Minibinder design against pyridoxamine 5'-phosphate oxidase

The target is pyridoxamine 5'-phosphate oxidase from Microlunatus endophyticus.

Target sequence: MIRGYRPLSAVLSIVGVMPLSIHEREQFLAEPIWYDYEPGGVAWVLSRPESRKAKLISEAGRFTLLVRRATPTTRYVSIEGPVIDFGPSTEDEVRRMARRYLPRDAVEPYVDFARREHRIRMRPEHWLSSDLG

Starting binder sequence: MHKVSRETLEALLEIVKEEVKEVAKAIPYMPPYGKKGLTKDDYEDVRENLIDVAQLLDFVIELLLQQER

In silico complex, binder last:
């Protein structure tokens, strides 16, 4: 197969604390996001630094990725942990992410297009998994 | 300038379709049906998702412009 299959996006979830007069309230964000995993168990994503998701991650210092694997069976893994690195991406980082999600011929054009993306790395501290069979 | 095949453009459009479907899955209780009002944060989440889809569309549009010379 030359192209056409890509991993499912993760669901980014961010839980924060909003000051209130009497109670703190969790601020929740859930949205699809491209992700990758590095050797050594570090998960990472790309985002424009001015995005709402990047601001929320920076304020919380932590985030969750809900990752779904469809083969051989449907399986979900939730990984959560602190941000360990947050800064401008390199071209190689953008290229690696693009290779996971885009057709081969679109990878280099995407690297040029997405020059303003920042890389956000997280070290998972908590895992939950389930097999939905 | 980056040249891409017709097949690549079709694959990119399919990816955009999948991204839209993922956004739709993240918006289970939107007005106007009046069941529950959405909070300001809920509307901001929807906007953020739509901005991300628009960015991917912008990428595809720029690729098309490069092909036209």
């Amino acid at each position: 197969m030359i192209r056409g299959y890509r991993p499912l996006s993760a669901v980014l979830s961010i839980v924060g604390v909003m000051p209130l007069s009497i109670h703190e309230r969790e601020q929740f964000l859930a949205e699809p996001i491209w992700y990758d995993y590095e050797p050594g168990g570090v998960a990472w994503v790309l985002s424009r630094p001015e995005s709402r998701k990047a601001k929320l991650i920076s304020e919380a210092g932590r985030f969750t990725l809900l990752v779904r694997r469809a083969t051989p069976t449907t399986r979900y893994v939730s990984i959560e942990g602190p941000v360990i690195d947050f800064g401008p991406s390199t071209e190689d980082e953008v290229r690696r992410m693009a290779r996971r999600y885009l057709p081969r011929d679109a990878v280099e054009p995407y690297v040029d297009f997405a020059r303003r993306e920042h890389r956000i790395r997280m070290r998972p501290e908590h895992w939950l998994s389930s097999d939905l069979g | 300038m980056h040249k891409v095949s017709r097949e690549t453009l079709e694959a990119l459009l399919e990816i955009v379709k999948e991204e839209v479907k993922e956004v739709a899955k993240a918006i289970p209780y939107m007005p106007p049906y009046g069941k529950k009002g959405l909070t300001k944060d809920d509307y901001e989440d929807v906007r953020e998702n739509l901005i991300d889809v628009a960015q991917l569309l912008d990428f595809v549009i720029e690729l098309l412009l490069q092909q036209e010379r």

Nothing here was measured: every structure and every effect on binding is a computed prediction.

1. D45V+F59M is computed to be unfavorable relative to the starting design, which remains the incumbent, the best design so far. Both replacements lie in the binder's second helix. Valine keeps the aspartate's contact with target L29, while methionine still meets target P109, Y110 and F113 but loses A106. A flexible chain may cover this patch less well than a flat ring, though either replacement could be responsible.

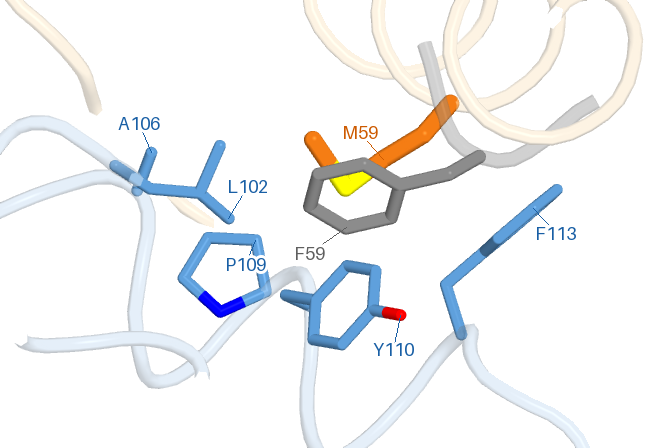
Binder F59M beside target A106, P109, Y110 and F113, with the old side chain gray, the new one orange and target residues blue. In every panel, a dashed line is a polar contact in that particular model; the description keeps to bonds found in a majority of the models.

2. H2T+D41E+F59V is computed to be strongly unfavorable. In the incumbent, binder H2, in the N-terminal loop, lies against target E108 and P109 and hydrogen-bonds to D112, while binder D41 forms a salt bridge with target R52. The variant cannot be placed reliably on the target, so its contacts are unknown and no single replacement can be blamed.

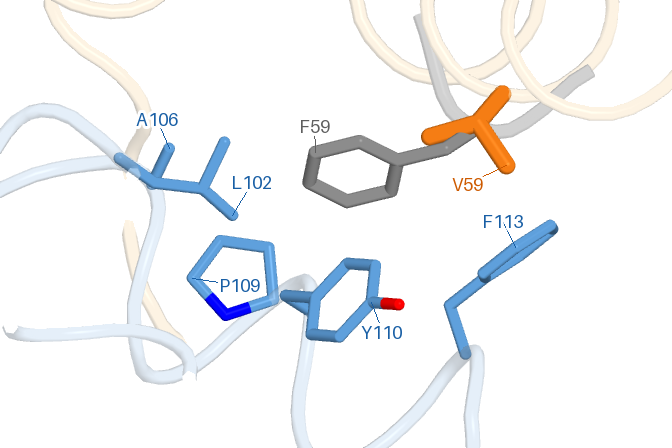
Binder F59V, overlaid on the earlier design's pose, near target P109, Y110 and F113.

3. E44L+L56F, both in the second helix, is computed to be favorable and becomes the incumbent. Leucine gives up the glutamate's salt bridge with target R52 but still rests against that arginine. Binder L56 had no lasting contact, whereas phenylalanine reaches target W34 and L102. The added nonpolar contact is a plausible source of the gain, but the replacements are not tested separately.

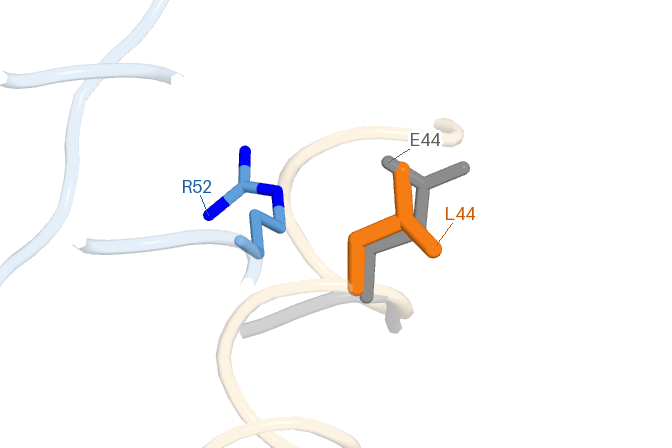
Binder E44L beside target R52.

4. On its own, L44Q is computed to be unfavorable. Glutamine still touches target R52, but nearby binder E48 loses its packing and backbone hydrogen bond with target K53. Leucine probably suits the hydrocarbon stretch of the arginine better than a polar amide does.

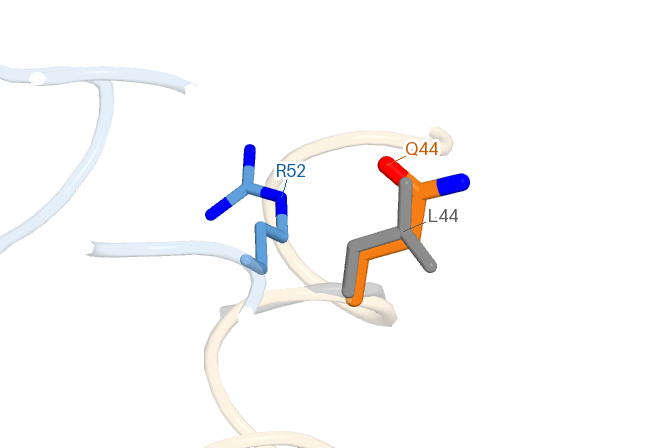
Binder L44Q beside target R52.

5. For I15Q+F59T, the computed effect is highly unfavorable, and no dependable binding position emerges. Binder I15, in the first helix, only grazes target R6, Y101, L102 and P103, whereas binder F59 sits against target P109, Y110 and F113. Both replacements put polar groups where nonpolar ones were; losing the ring seems the likelier cause.

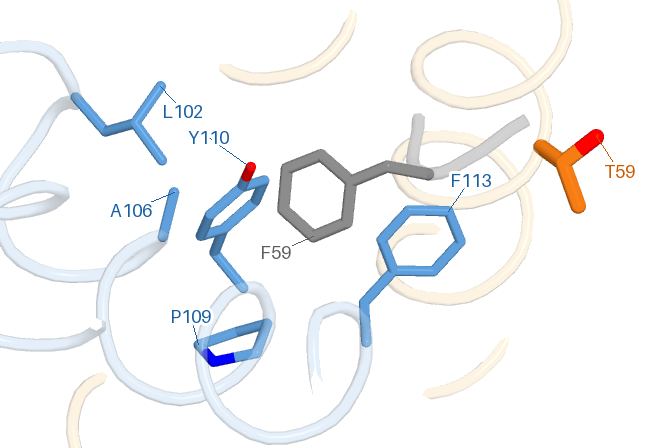
Binder F59T, overlaid on the earlier design's pose, near target P109, Y110 and F113.

6. T39W+D41E+F59M is computed to be very unfavorable. Binder T39, in the loop between the helices, just brushes target R25, and binder D41 contacts target Q27 and pairs with R52. The variant's placement is too uncertain to show new contacts. Since F59M left a defined interface in variant 1, the bulky tryptophan or longer acid may contribute.

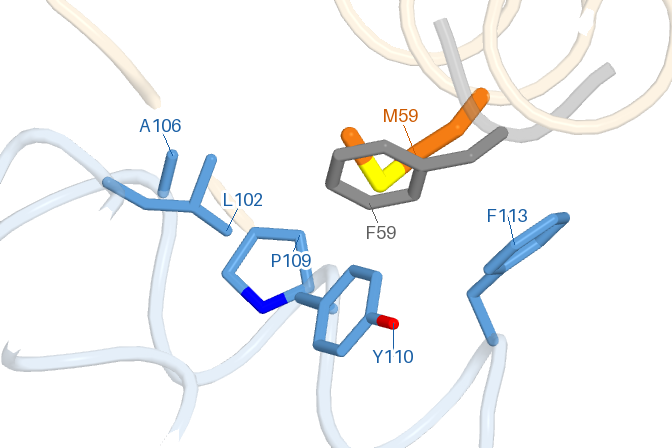
Binder F59M near target P109, Y110 and F113.

7. T39Y is computed to be roughly neutral, so the incumbent stays. The threonine's faint contact with target R25 disappears, and tyrosine finds no stable partner. This loop position appears to contribute little.

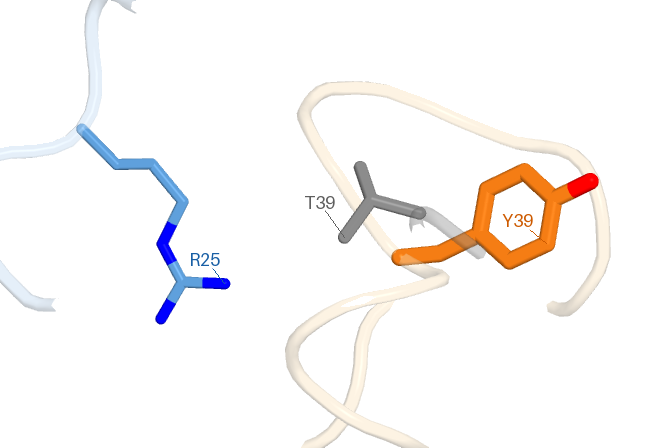
Binder T39Y near target R25.

8. The pair L44Y+D58I is computed to be unfavorable. Tyrosine keeps the contact with target R52, and isoleucine, farther along the second helix, keeps the one with target F113. However, the binder shifts, and its E48 no longer lies against target K53. The new shapes may fit less comfortably, but which one moves the binder is unresolved.

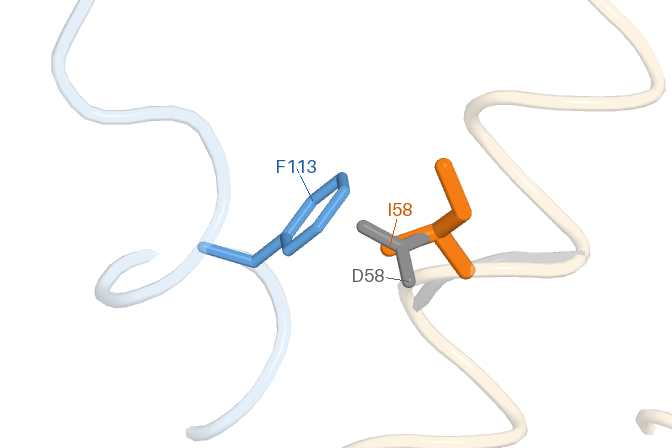
Binder D58I beside target F113.

9. T8H+E48Y+L63I is computed to be unfavorable by a wide margin. The incumbent's T8, in the first helix, touches target P103 and hydrogen-bonds to D105. Its E48 hydrogen-bonds to the backbone of target R52 and K53 and forms a salt bridge with K53, and its L63 meets target P109. Rings could disrupt either polar site, but without a trustworthy model of the complex the cause stays open.

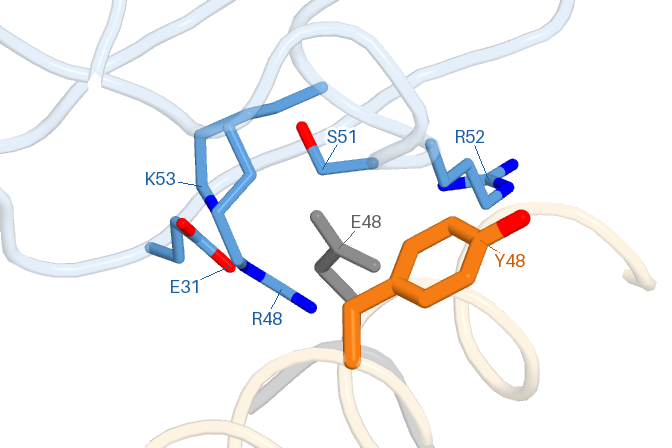
Binder E48Y, overlaid on the earlier design's pose, near target E31, R48, R52 and K53.

10. F59I alone is computed to be strongly unfavorable. The phenylalanine lay across target P109, Y110 and F113; with isoleucine, the binder has no reliable placement. Hydrophobicity is apparently not enough, and the ring's breadth probably matters. This would also help explain the valine and threonine variants.

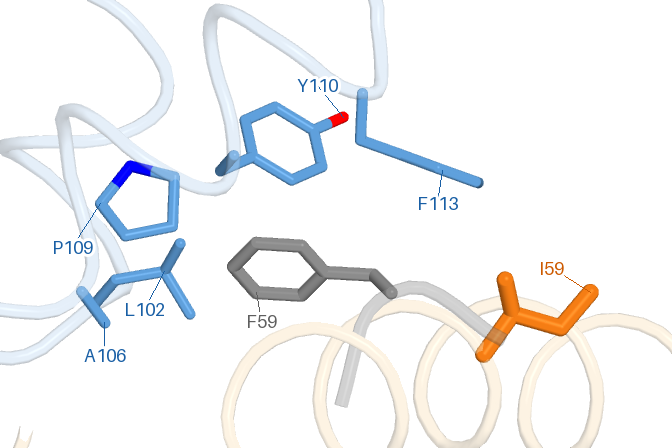
Binder F59I, overlaid on the earlier design's pose, near target P109, Y110 and F113.

11. With S5R, the computed result is essentially unchanged, and the replacement is not kept. This position in the binder's N-terminal loop hydrogen-bonds to target D105 through its backbone, which arginine does as well as serine. The positive side chain gains no salt bridge.

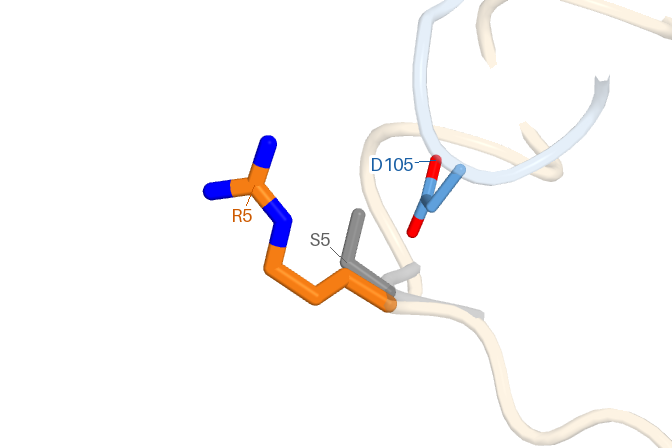
Binder S5R beside target D105.

12. K17L+T39S+D45N is computed to be about neutral and is not carried forward. Binder position 17, in the first helix, has no lasting contact either way, and serine drops the threonine's marginal touch on target R25. Asparagine keeps target L29, removes a negative charge near E31 and hydrogen-bonds to the A30 backbone. Binder E48 meanwhile loses packing with target K53, perhaps offsetting any benefit.

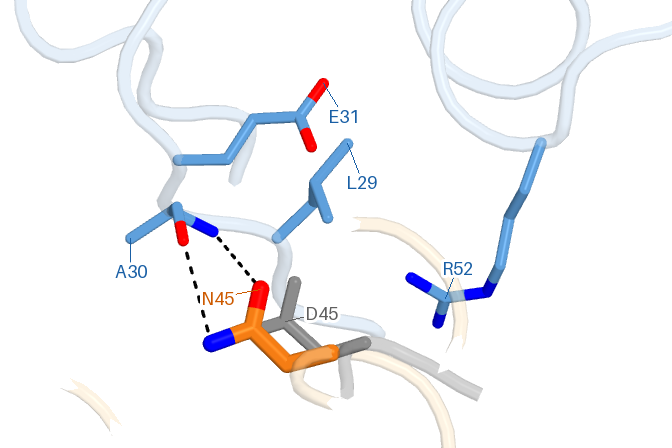
Binder D45N beside target L29, A30, E31 and R52.

13. The single replacement E48D is computed to be favorable and gives a new incumbent. Aspartate preserves the salt bridge with target K53 and the hydrogen bonds to the R52 and K53 backbone. It trades packing against K53 for packing against E31, whose like charge remains close. Binder F56 also gains target Y110, suggesting that the shorter acid lets the second helix seat better.

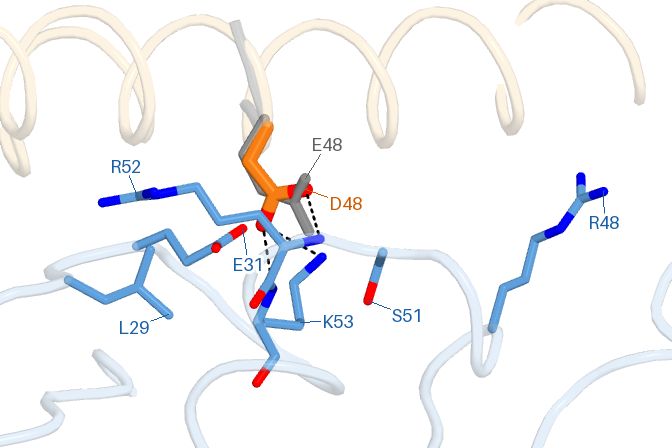
Binder E48D among target E31, R48, R52 and K53.

14. D41N+I51D+Q55Y, all in the second helix, is computed to be favorable and takes over as incumbent. Asparagine exchanges the salt bridge with target R52 for hydrogen bonds to E26 and R52, and touches F28; an amide can pair with acid and base alike. Binder D51 only skims target R48, where isoleucine had no stable contact. Tyrosine keeps the glutamine's contact with target R48, adds F113 and hydrogen-bonds to E117. Binder D48 gains a salt bridge with target R52 but loses its hydrogen bonds to the target backbone. The credit cannot be divided among the replacements.

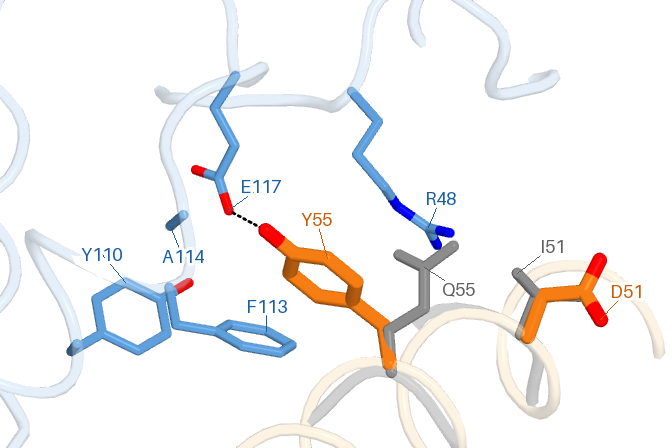
Binder Q55Y and I51D near target R48, F113 and E117.

15. N41F is computed to be unfavorable. Phenylalanine retains the contact with target F28 but cannot form the asparagine's hydrogen bonds to E26 and R52. Those polar links seem to be worth more than extra nonpolar surface.

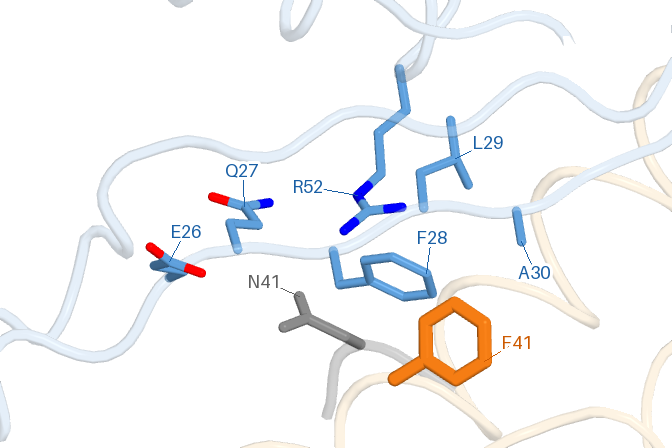
Binder N41F beside target E26, F28 and R52.

16. S5Y+L44M is computed to be markedly unfavorable. Tyrosine keeps the backbone hydrogen bond to target D105, but methionine loses the leucine's hold on target R52. The binder shifts: its first helix gains contacts with target S9, P32 and R68, while its second loses links to target E26, L29 and A30. The lost leucine is a reasonable suspect, although tyrosine is not cleared.

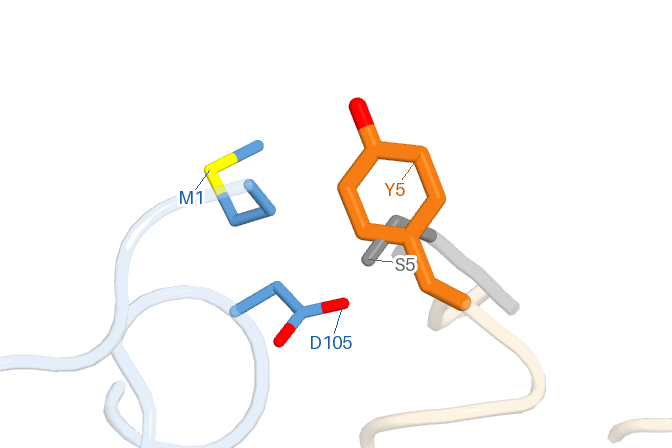
Binder S5Y near target M1 and D105.

The best design overall is variant 14, which carries D41N+E44L+E48D+I51D+Q55Y+L56F. It is computed to be far more favorable than the start, with a confidently predicted interface.

Final binder sequence: MHKVSRETLEALLEIVKEEVKEVAKAIPYMPPYGKKGLTKNDYLDVRDNLDDVAYFLDFVIELLLQQER

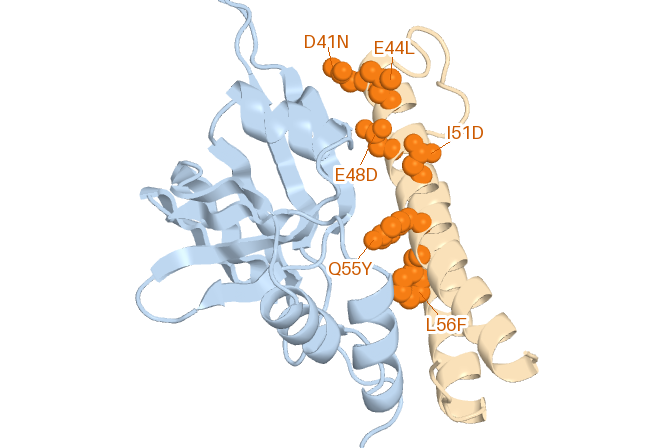
The whole final complex, with the target pale blue, the binder pale orange and side chains that differ from the start as orange spheres.

Against this target, the predictions favor an aromatic face on the binder's second helix. F59, over target P109, Y110 and F113, has the clearest support. Binder F56 against target W34, L102 and Y110, and binder Y55 against target R48, F113 and E117, extend that face, though each arrived with other replacements.

Around target R52, the predictions favor a hydrogen-bonding amide at binder position 41, leucine at 44 and a short acid at 48. Binder D52 pairs with target R48 and K53, while binder H2, T8 and L12 engage the target's P103 to D112 stretch, but none of these is tested alone. Binder position 39 and the side chain at 5 offer little predicted gain. The choices to avoid are smaller or nonaromatic residues at binder position 59, phenylalanine at 41 and glutamine at 44, with tyrosine and methionine at 44 also suspect.